# A nanobody against the DNA-binding domain of the Glc operon activator

A surface that mixes hydrocarbon with charge poses a double problem: a binder must cover the nonpolar side chains while compensating any polar groups it deprives of water. The target here, the GntR-type helix-turn-helix domain of the Glc operon transcriptional activator from Escherichia coli O6:H1, presented such a surface, with leucine, valine and phenylalanine lying among basic and acidic residues.

Target sequence: RPICEVVAESIERLIIDGVLKVGQPLPSERRLCEKLGFSRSALREGLTVLRGRGIIETAQGRDSRVARL

Starting nanobody: QVQLVESGGGLVQAGGSLRLSCAASGFTSKIDTTGWYRQAPGKQRELVAAIINGVGTNYGDSVKGRFTISRGNAKNTVYLQMNSLSVEDTAVYYCARIDLSRLTDLDDDDFDYWGQGTQVTVSS

Structure prediction before any mutation:
Amino acid sequence: RPICEVVAESIERLIIDGVLKVGQPLPSERRLCEKLGFSRSALREGLTVLRGRGIIETAQGRDSRVARL
Amino acid sequence: QVQLVESGGGLVQAGGSLRLSCAASGFTSKIDTTGWYRQAPGKQRELVAAIINGVGTNYGDSVKGRFTISRGNAKNTVYLQMNSLSVEDTAVYYCARIDLSRLTDLDDDDFDYWGQGTQVTVSS
Repeated sequence: RPICEVVAESIERLIIDGVLKVGQPLPSERRLCEKLGFSRSALREGLTVLRGRGIIETAQGRDSRVARL
Repeated sequence: QVQLVESGGGLVQAGGSLRLSCAASGFTSKIDTTGWYRQAPGKQRELVAAIINGVGTNYGDSVKGRFTISRGNAKNTVYLQMNSLSVEDTAVYYCARIDLSRLTDLDDDDFDYWGQGTQVTVSS
């Protein structure tokens, strides 16, 4: 299965489990890669999937945050 | 007191298989990344395989299709099945467990735990 789907599902699970909360800025890409074990390119592909699904959004100043379900 | 103990390393001929085990104790978090990393002499430590919060798996490009990470039924043991081994797989293999419950804490690196490592040597 595509790595971008693994990334997206992993992050969605963290939201479901309450580790990442609606309205909360995401940790930096560096920290997400370090803690989740993804390459930078794999993480970015997964974040793109999540943006396309409306699960995360880009806030002012280019930061990403958890959007509503 | 978290403890990670790797086992299953050793000497194997190219084309062979090994299975590594990592036994964890003292870990209180239920939300973690658990995985295997390796370091060959003169190289940086690299990801081999990880299970992210029990849901997703990720593999390093050089081991994809040959190695499989799995978790035991009791969830205190993680395995790495290594098939079709080559000399390039020779390294010290480390088990790691990373607590994700404090992922948003900026300076919380003290919750990443590593084993002592187990040597895998592949002869041609």

All structures and outcomes were computed rather than measured, with each change judged by how a structure prediction model rated the interface. Residues are numbered sequentially along each chain, not by an antibody scheme.

In the starting model, all three of the binder's complementarity-determining regions (CDRs) met the target. CDR1 touched target V19 and K35, CDR2 reached R13, D17, L36 and F38, and CDR3 lay across L14, P27, R31 and K35. This nanobody was the first baseline, the best design so far on which the next change was made.

## 1. L106E

Replacing L106 in CDR3 with glutamate was predicted to boost binding slightly. The leucine had only grazed target R31, whereas the glutamate packed against it and hydrogen-bonded to both the backbone and side chain of target S28. A carboxylate probably suited this polar, positively charged edge better than hydrocarbon did. The design became the baseline.

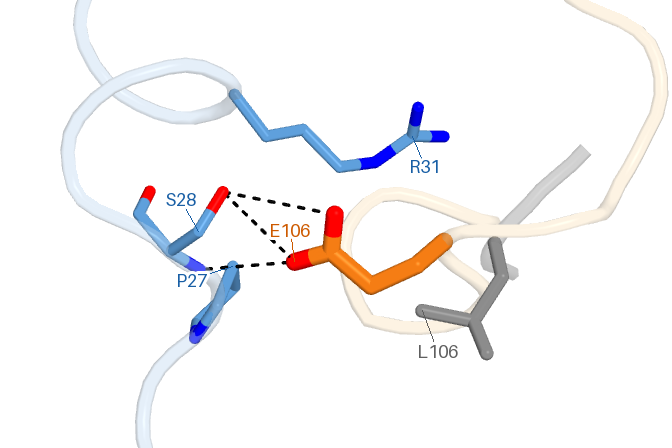
L106E beside target P27, S28 and R31, with the old side chain in gray, the new one in orange and target residues in blue. These views use one predicted model apiece and draw its polar contacts as dashes; a bond that most other predictions lack is treated as absent in the text.

## 2. L103I

Predicted affinity was slightly higher with L103I, also in CDR3. Both isomers touched target P27 and K35 and made a backbone hydrogen bond to R31, but isoleucine exchanged target V19 and L32 for L36. Branching nearer the backbone may have fitted this hydrophobic patch a little better. The change was carried forward with L106E.

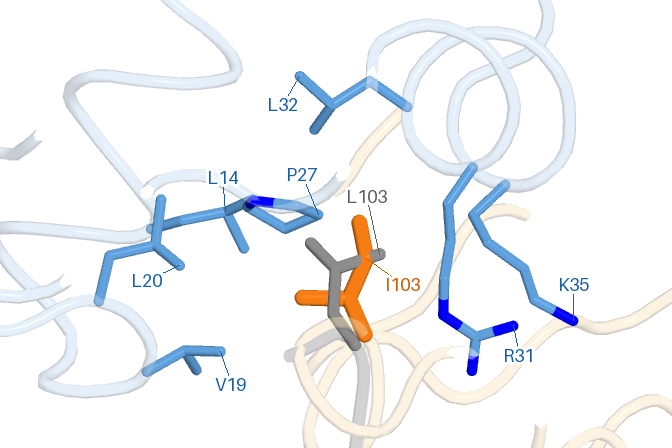
L103I among target L14, V19, L20, P27, R31, L32 and K35.

## 3. D110A

The CDR3 change D110A left predicted affinity essentially unchanged. Neither side chain made a lasting contact with the target. Elsewhere, binder N53 lost its hydrogen bond to target D17 and binder I52 lost contact with target L36, at no evident net cost. The baseline stood.

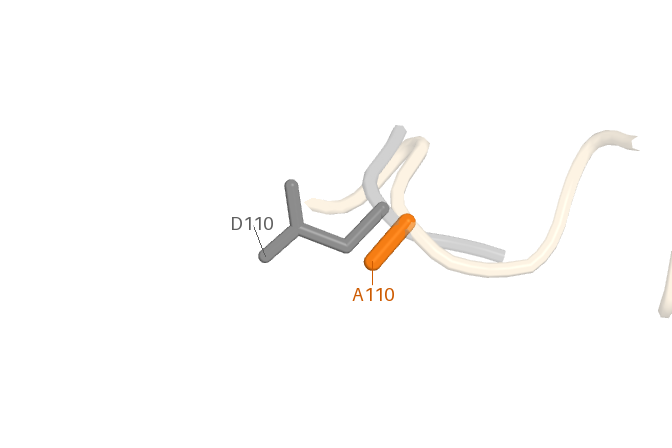
D110A, with no target residue near enough to be drawn.

## 4. D108W

Tryptophan in place of CDR3 residue D108 was predicted to diminish binding. A backbone hydrogen bond to target R31 gave way to packing against target K35, and binder I31 shifted from target V19 to R13. Accommodating the large indole may have disturbed the wider interface. The change was dropped.

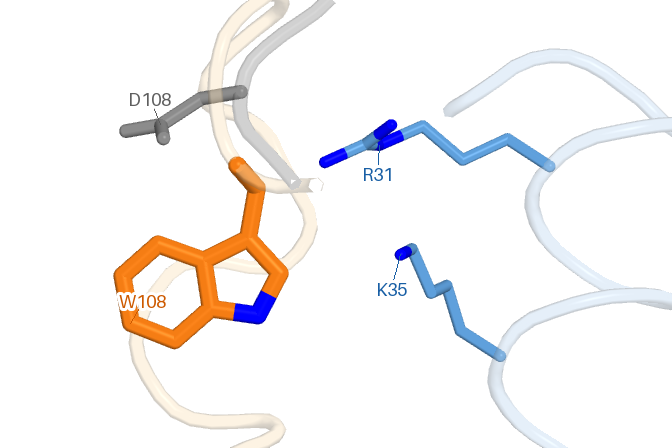
D108W near target R31 and K35.

## 5. I103W

With I103W in CDR3, predicted affinity was far lower. Isoleucine had fitted against target P27, K35 and L36, but the tryptophan design could not be placed reliably on the target, so its contacts were unknown. The patch plausibly lacked room for so large a ring. Isoleucine stayed.

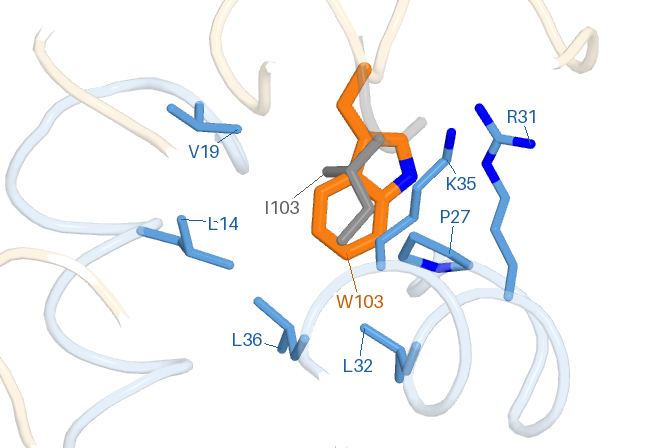
I103W with target L14, V19, P27, R31, L32, K35 and L36.

## 6. I103V, T104E and E106Y

Together, the CDR3 changes I103V, T104E and E106Y were predicted to diminish binding greatly. The model found no dependable binding arrangement. Valine shortened a packing side chain, glutamate brought charge near target V19 and L20, and tyrosine removed a carboxylate that in the baseline bonded to target S28 and formed a salt bridge with R30. Any of these could have contributed, and none was kept.

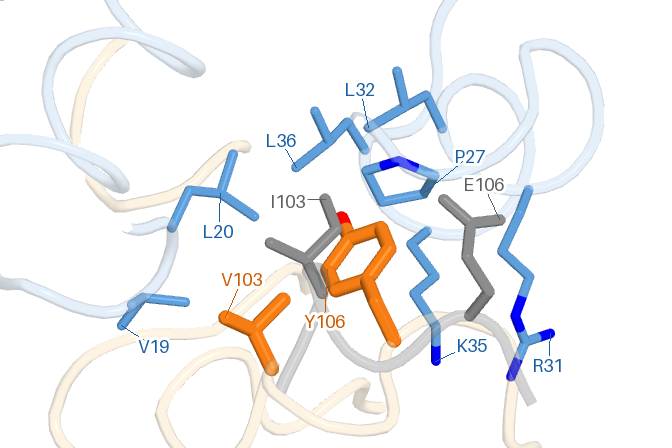
E106Y and I103V, with the old binder laid onto the new pose, near target V19, P27, R31, K35 and L36.

## 7. E106L

Restoring the original CDR3 leucine through E106L lowered predicted affinity. Leucine found no stable partner to replace the glutamate's contacts with target S28, R30 and R31. Binder D108 and D109 also lost their bonds to target R31, suggesting that E106 helped to organize this acidic stretch. The baseline retained glutamate.

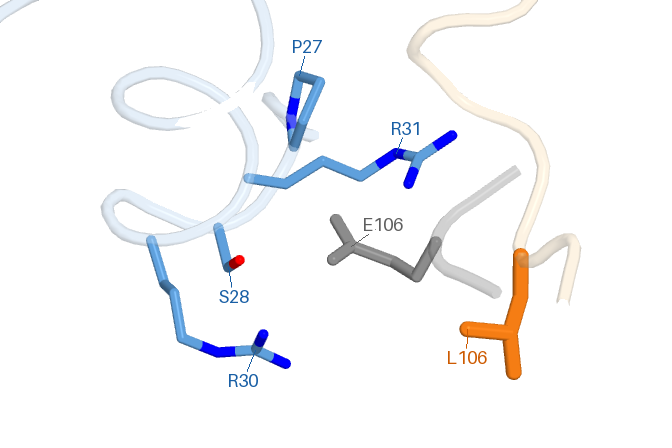
E106L beside target P27, S28, R30 and R31.

## 8. L100W, D105Q and D108Q

Predicted affinity fell sharply when L100W, D105Q and D108Q were combined in CDR3. Binder L100 had rested on target L14, K35 and L36; tryptophan left K35 and extended to S10 and R13. Binder Q105 preserved the backbone hydrogen bond to target R31, while Q108 did not, and CDR1 lost contacts with target V19 and K35.

Added bulk and reduced negative charge were both plausible causes, which this design could not separate. It was set aside.

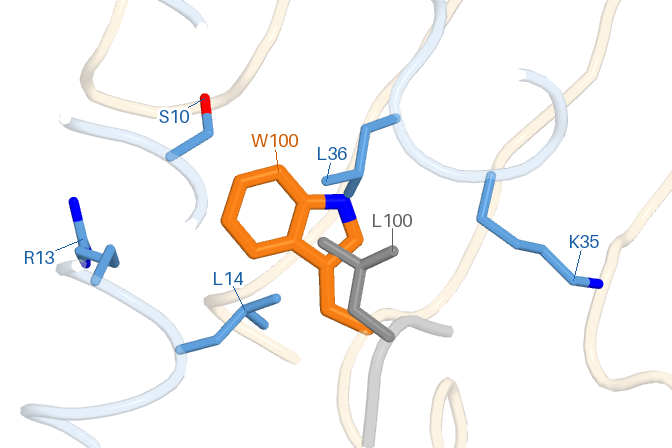
L100W among target S10, R13, L14, K35 and L36.

## 9. E106D

Shortening the CDR3 glutamate through E106D was predicted to diminish binding. Despite its identical charge, aspartate maintained none of the contacts with target S28, R30 or R31. Being one methylene shorter, it probably could not reach the same partners. The baseline was unchanged.

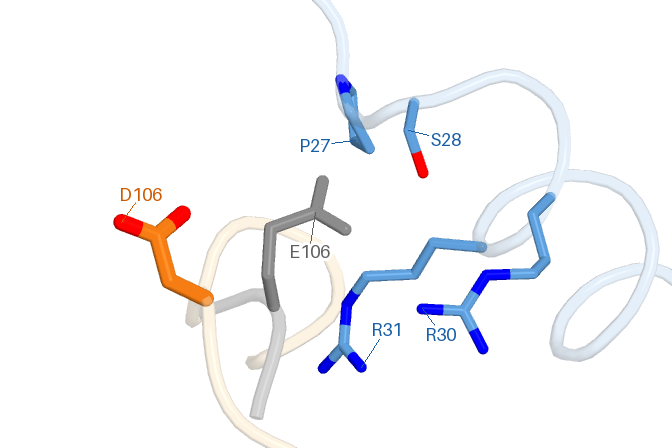
E106D next to target P27, S28, R30 and R31.

## 10. D32G, T104A and E106L

A design joining D32G in CDR1 with T104A and E106L in CDR3 had about the same predicted affinity as the baseline. Binder position 32 had no persistent contact in either form, and position 104 still only brushed target V19, L20, Q24 and P27. Leucine again forfeited the bonds made by binder E106.

Because E106L alone had been unfavorable, one or both of its companions apparently compensated, although the contacts did not reveal how. The design was not adopted.

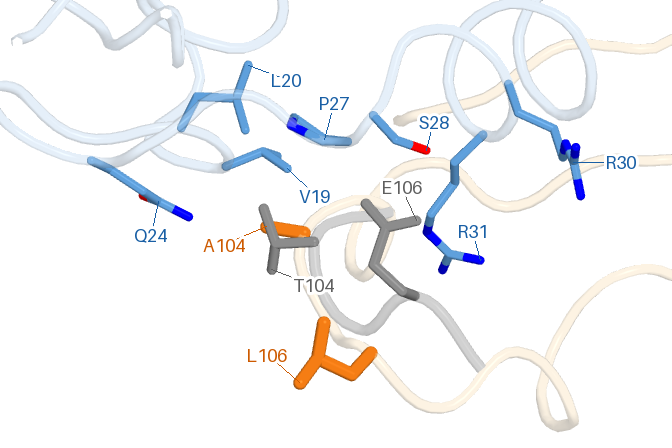
T104A and E106L with target V19, L20, Q24, P27, S28, R30 and R31.

## 11. D108Y

The CDR3 change D108Y was predicted to make little difference to binding. Tyrosine lost the backbone hydrogen bond to target R31 and merely skimmed that residue. Binder D109 gave up salt bridges to target R31 and K35, while binder D110 gained one to K35. Neighboring aspartates may thus have covered for one another, and the earlier tryptophan penalty probably reflected more than the loss of D108. The baseline stayed in place.

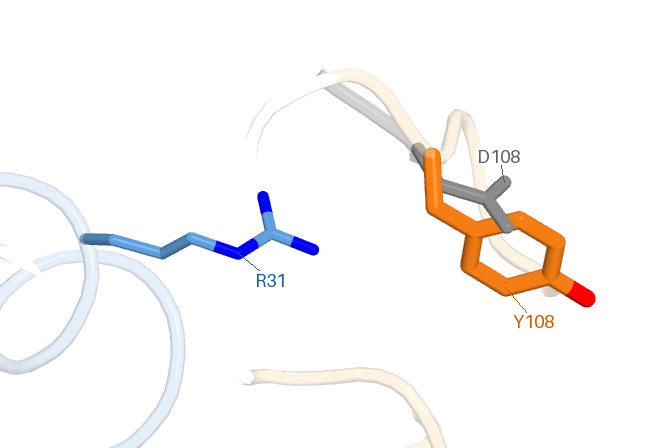
D108Y beside target R31.

## 12. D107E

Predicted affinity was lower after D107E in CDR3. Both acids made only glancing contact with target R31. Binder I31, I52 and N53 lost contacts with target V19, L36 and D17, respectively, but the last two losses had also occurred in neutral designs. The contacts offered no clear explanation, and the change was discarded.

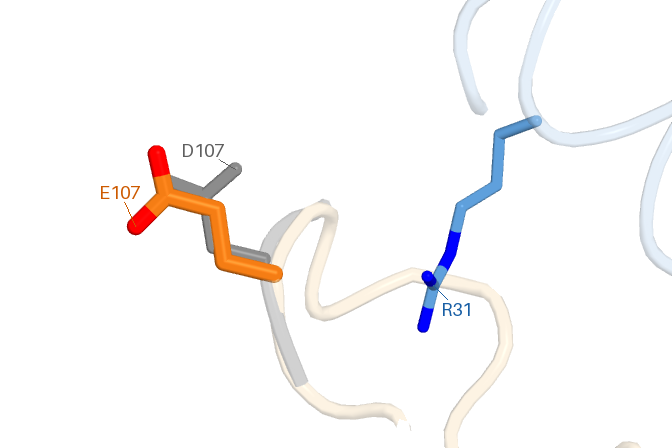
D107E near target R31.

## 13. T33V, T34S and S101R

The combination of T33V and T34S in CDR1 with S101R in CDR3 was predicted to boost binding. Binder T33 had hydrogen-bonded to the backbone of target K35, whereas the similarly shaped but nonpolar valine packed against L36. Binder position 34 still had no regular partner, and position 101 remained at the fringe of target V19. Elsewhere, binder I103 gained contact with target L14.

Better hydrophobic coverage was one possible explanation, but no change was tested alone. All three entered the baseline.

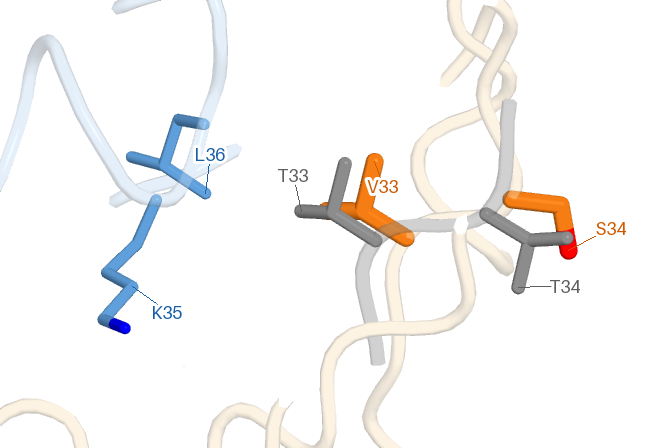
T33V and T34S near target K35 and L36.

## 14. I31R

In CDR1, I31R was predicted to diminish binding. Isoleucine had packed against target D17 and V19; arginine added a salt bridge to D17 but no longer covered V19. The ion pair may not have repaid the cost of desolvation and lost nonpolar contact. The change was not kept.

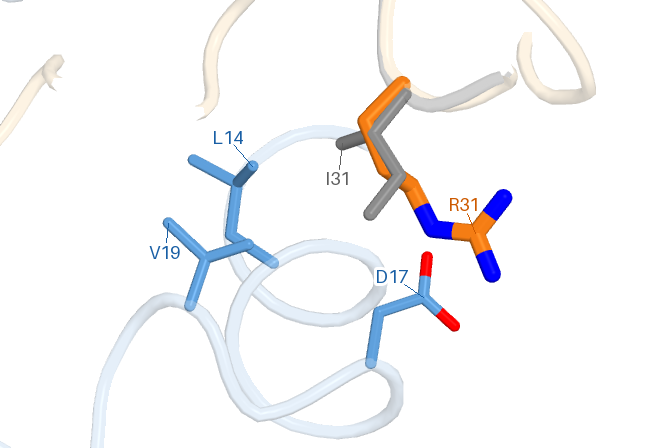
Binder change I31R beside target L14, D17 and V19.

## The final design and what the target favors

Design 13 was the best overall, carrying T33V, T34S, S101R, L103I and L106E. Its predicted affinity was far higher than that of the starting nanobody, and its interface was modelled with confidence.

Final sequence: QVQLVESGGGLVQAGGSLRLSCAASGFTSKIDVSGWYRQAPGKQRELVAAIINGVGTNYGDSVKGRFTISRGNAKNTVYLQMNSLSVEDTAVYYCARIDLRRITDEDDDDFDYWGQGTQVTVSS

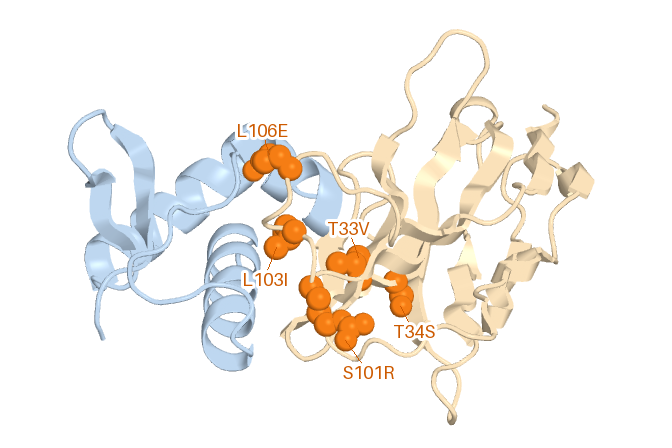
The final complex, with the target in pale blue, the binder in pale orange and side chains that differ from the start as orange spheres.

The predictions favored medium-sized aliphatic side chains over the target's hydrophobic center. Binder I31, V33, L100 and I103 together covered target L14, V19, P27, L36 and part of K35, while binder I52 and N58 extended the interface to target F38. At the basic rim, the preferred residue at binder position 106 was glutamate, long enough to bond with target S28. CDR3 backbone groups held target R31, and binder D109 and D112 paired with target K35.

The predictions argued against tryptophan at binder positions 103 and 108, arginine at 31, glutamate at 107, and aspartate or leucine as single changes at 106. Tryptophan at 100 was suspect, though never tested alone. Overall, they favored compact nonpolar packing at the center, bordered by acidic side chains of suitable reach.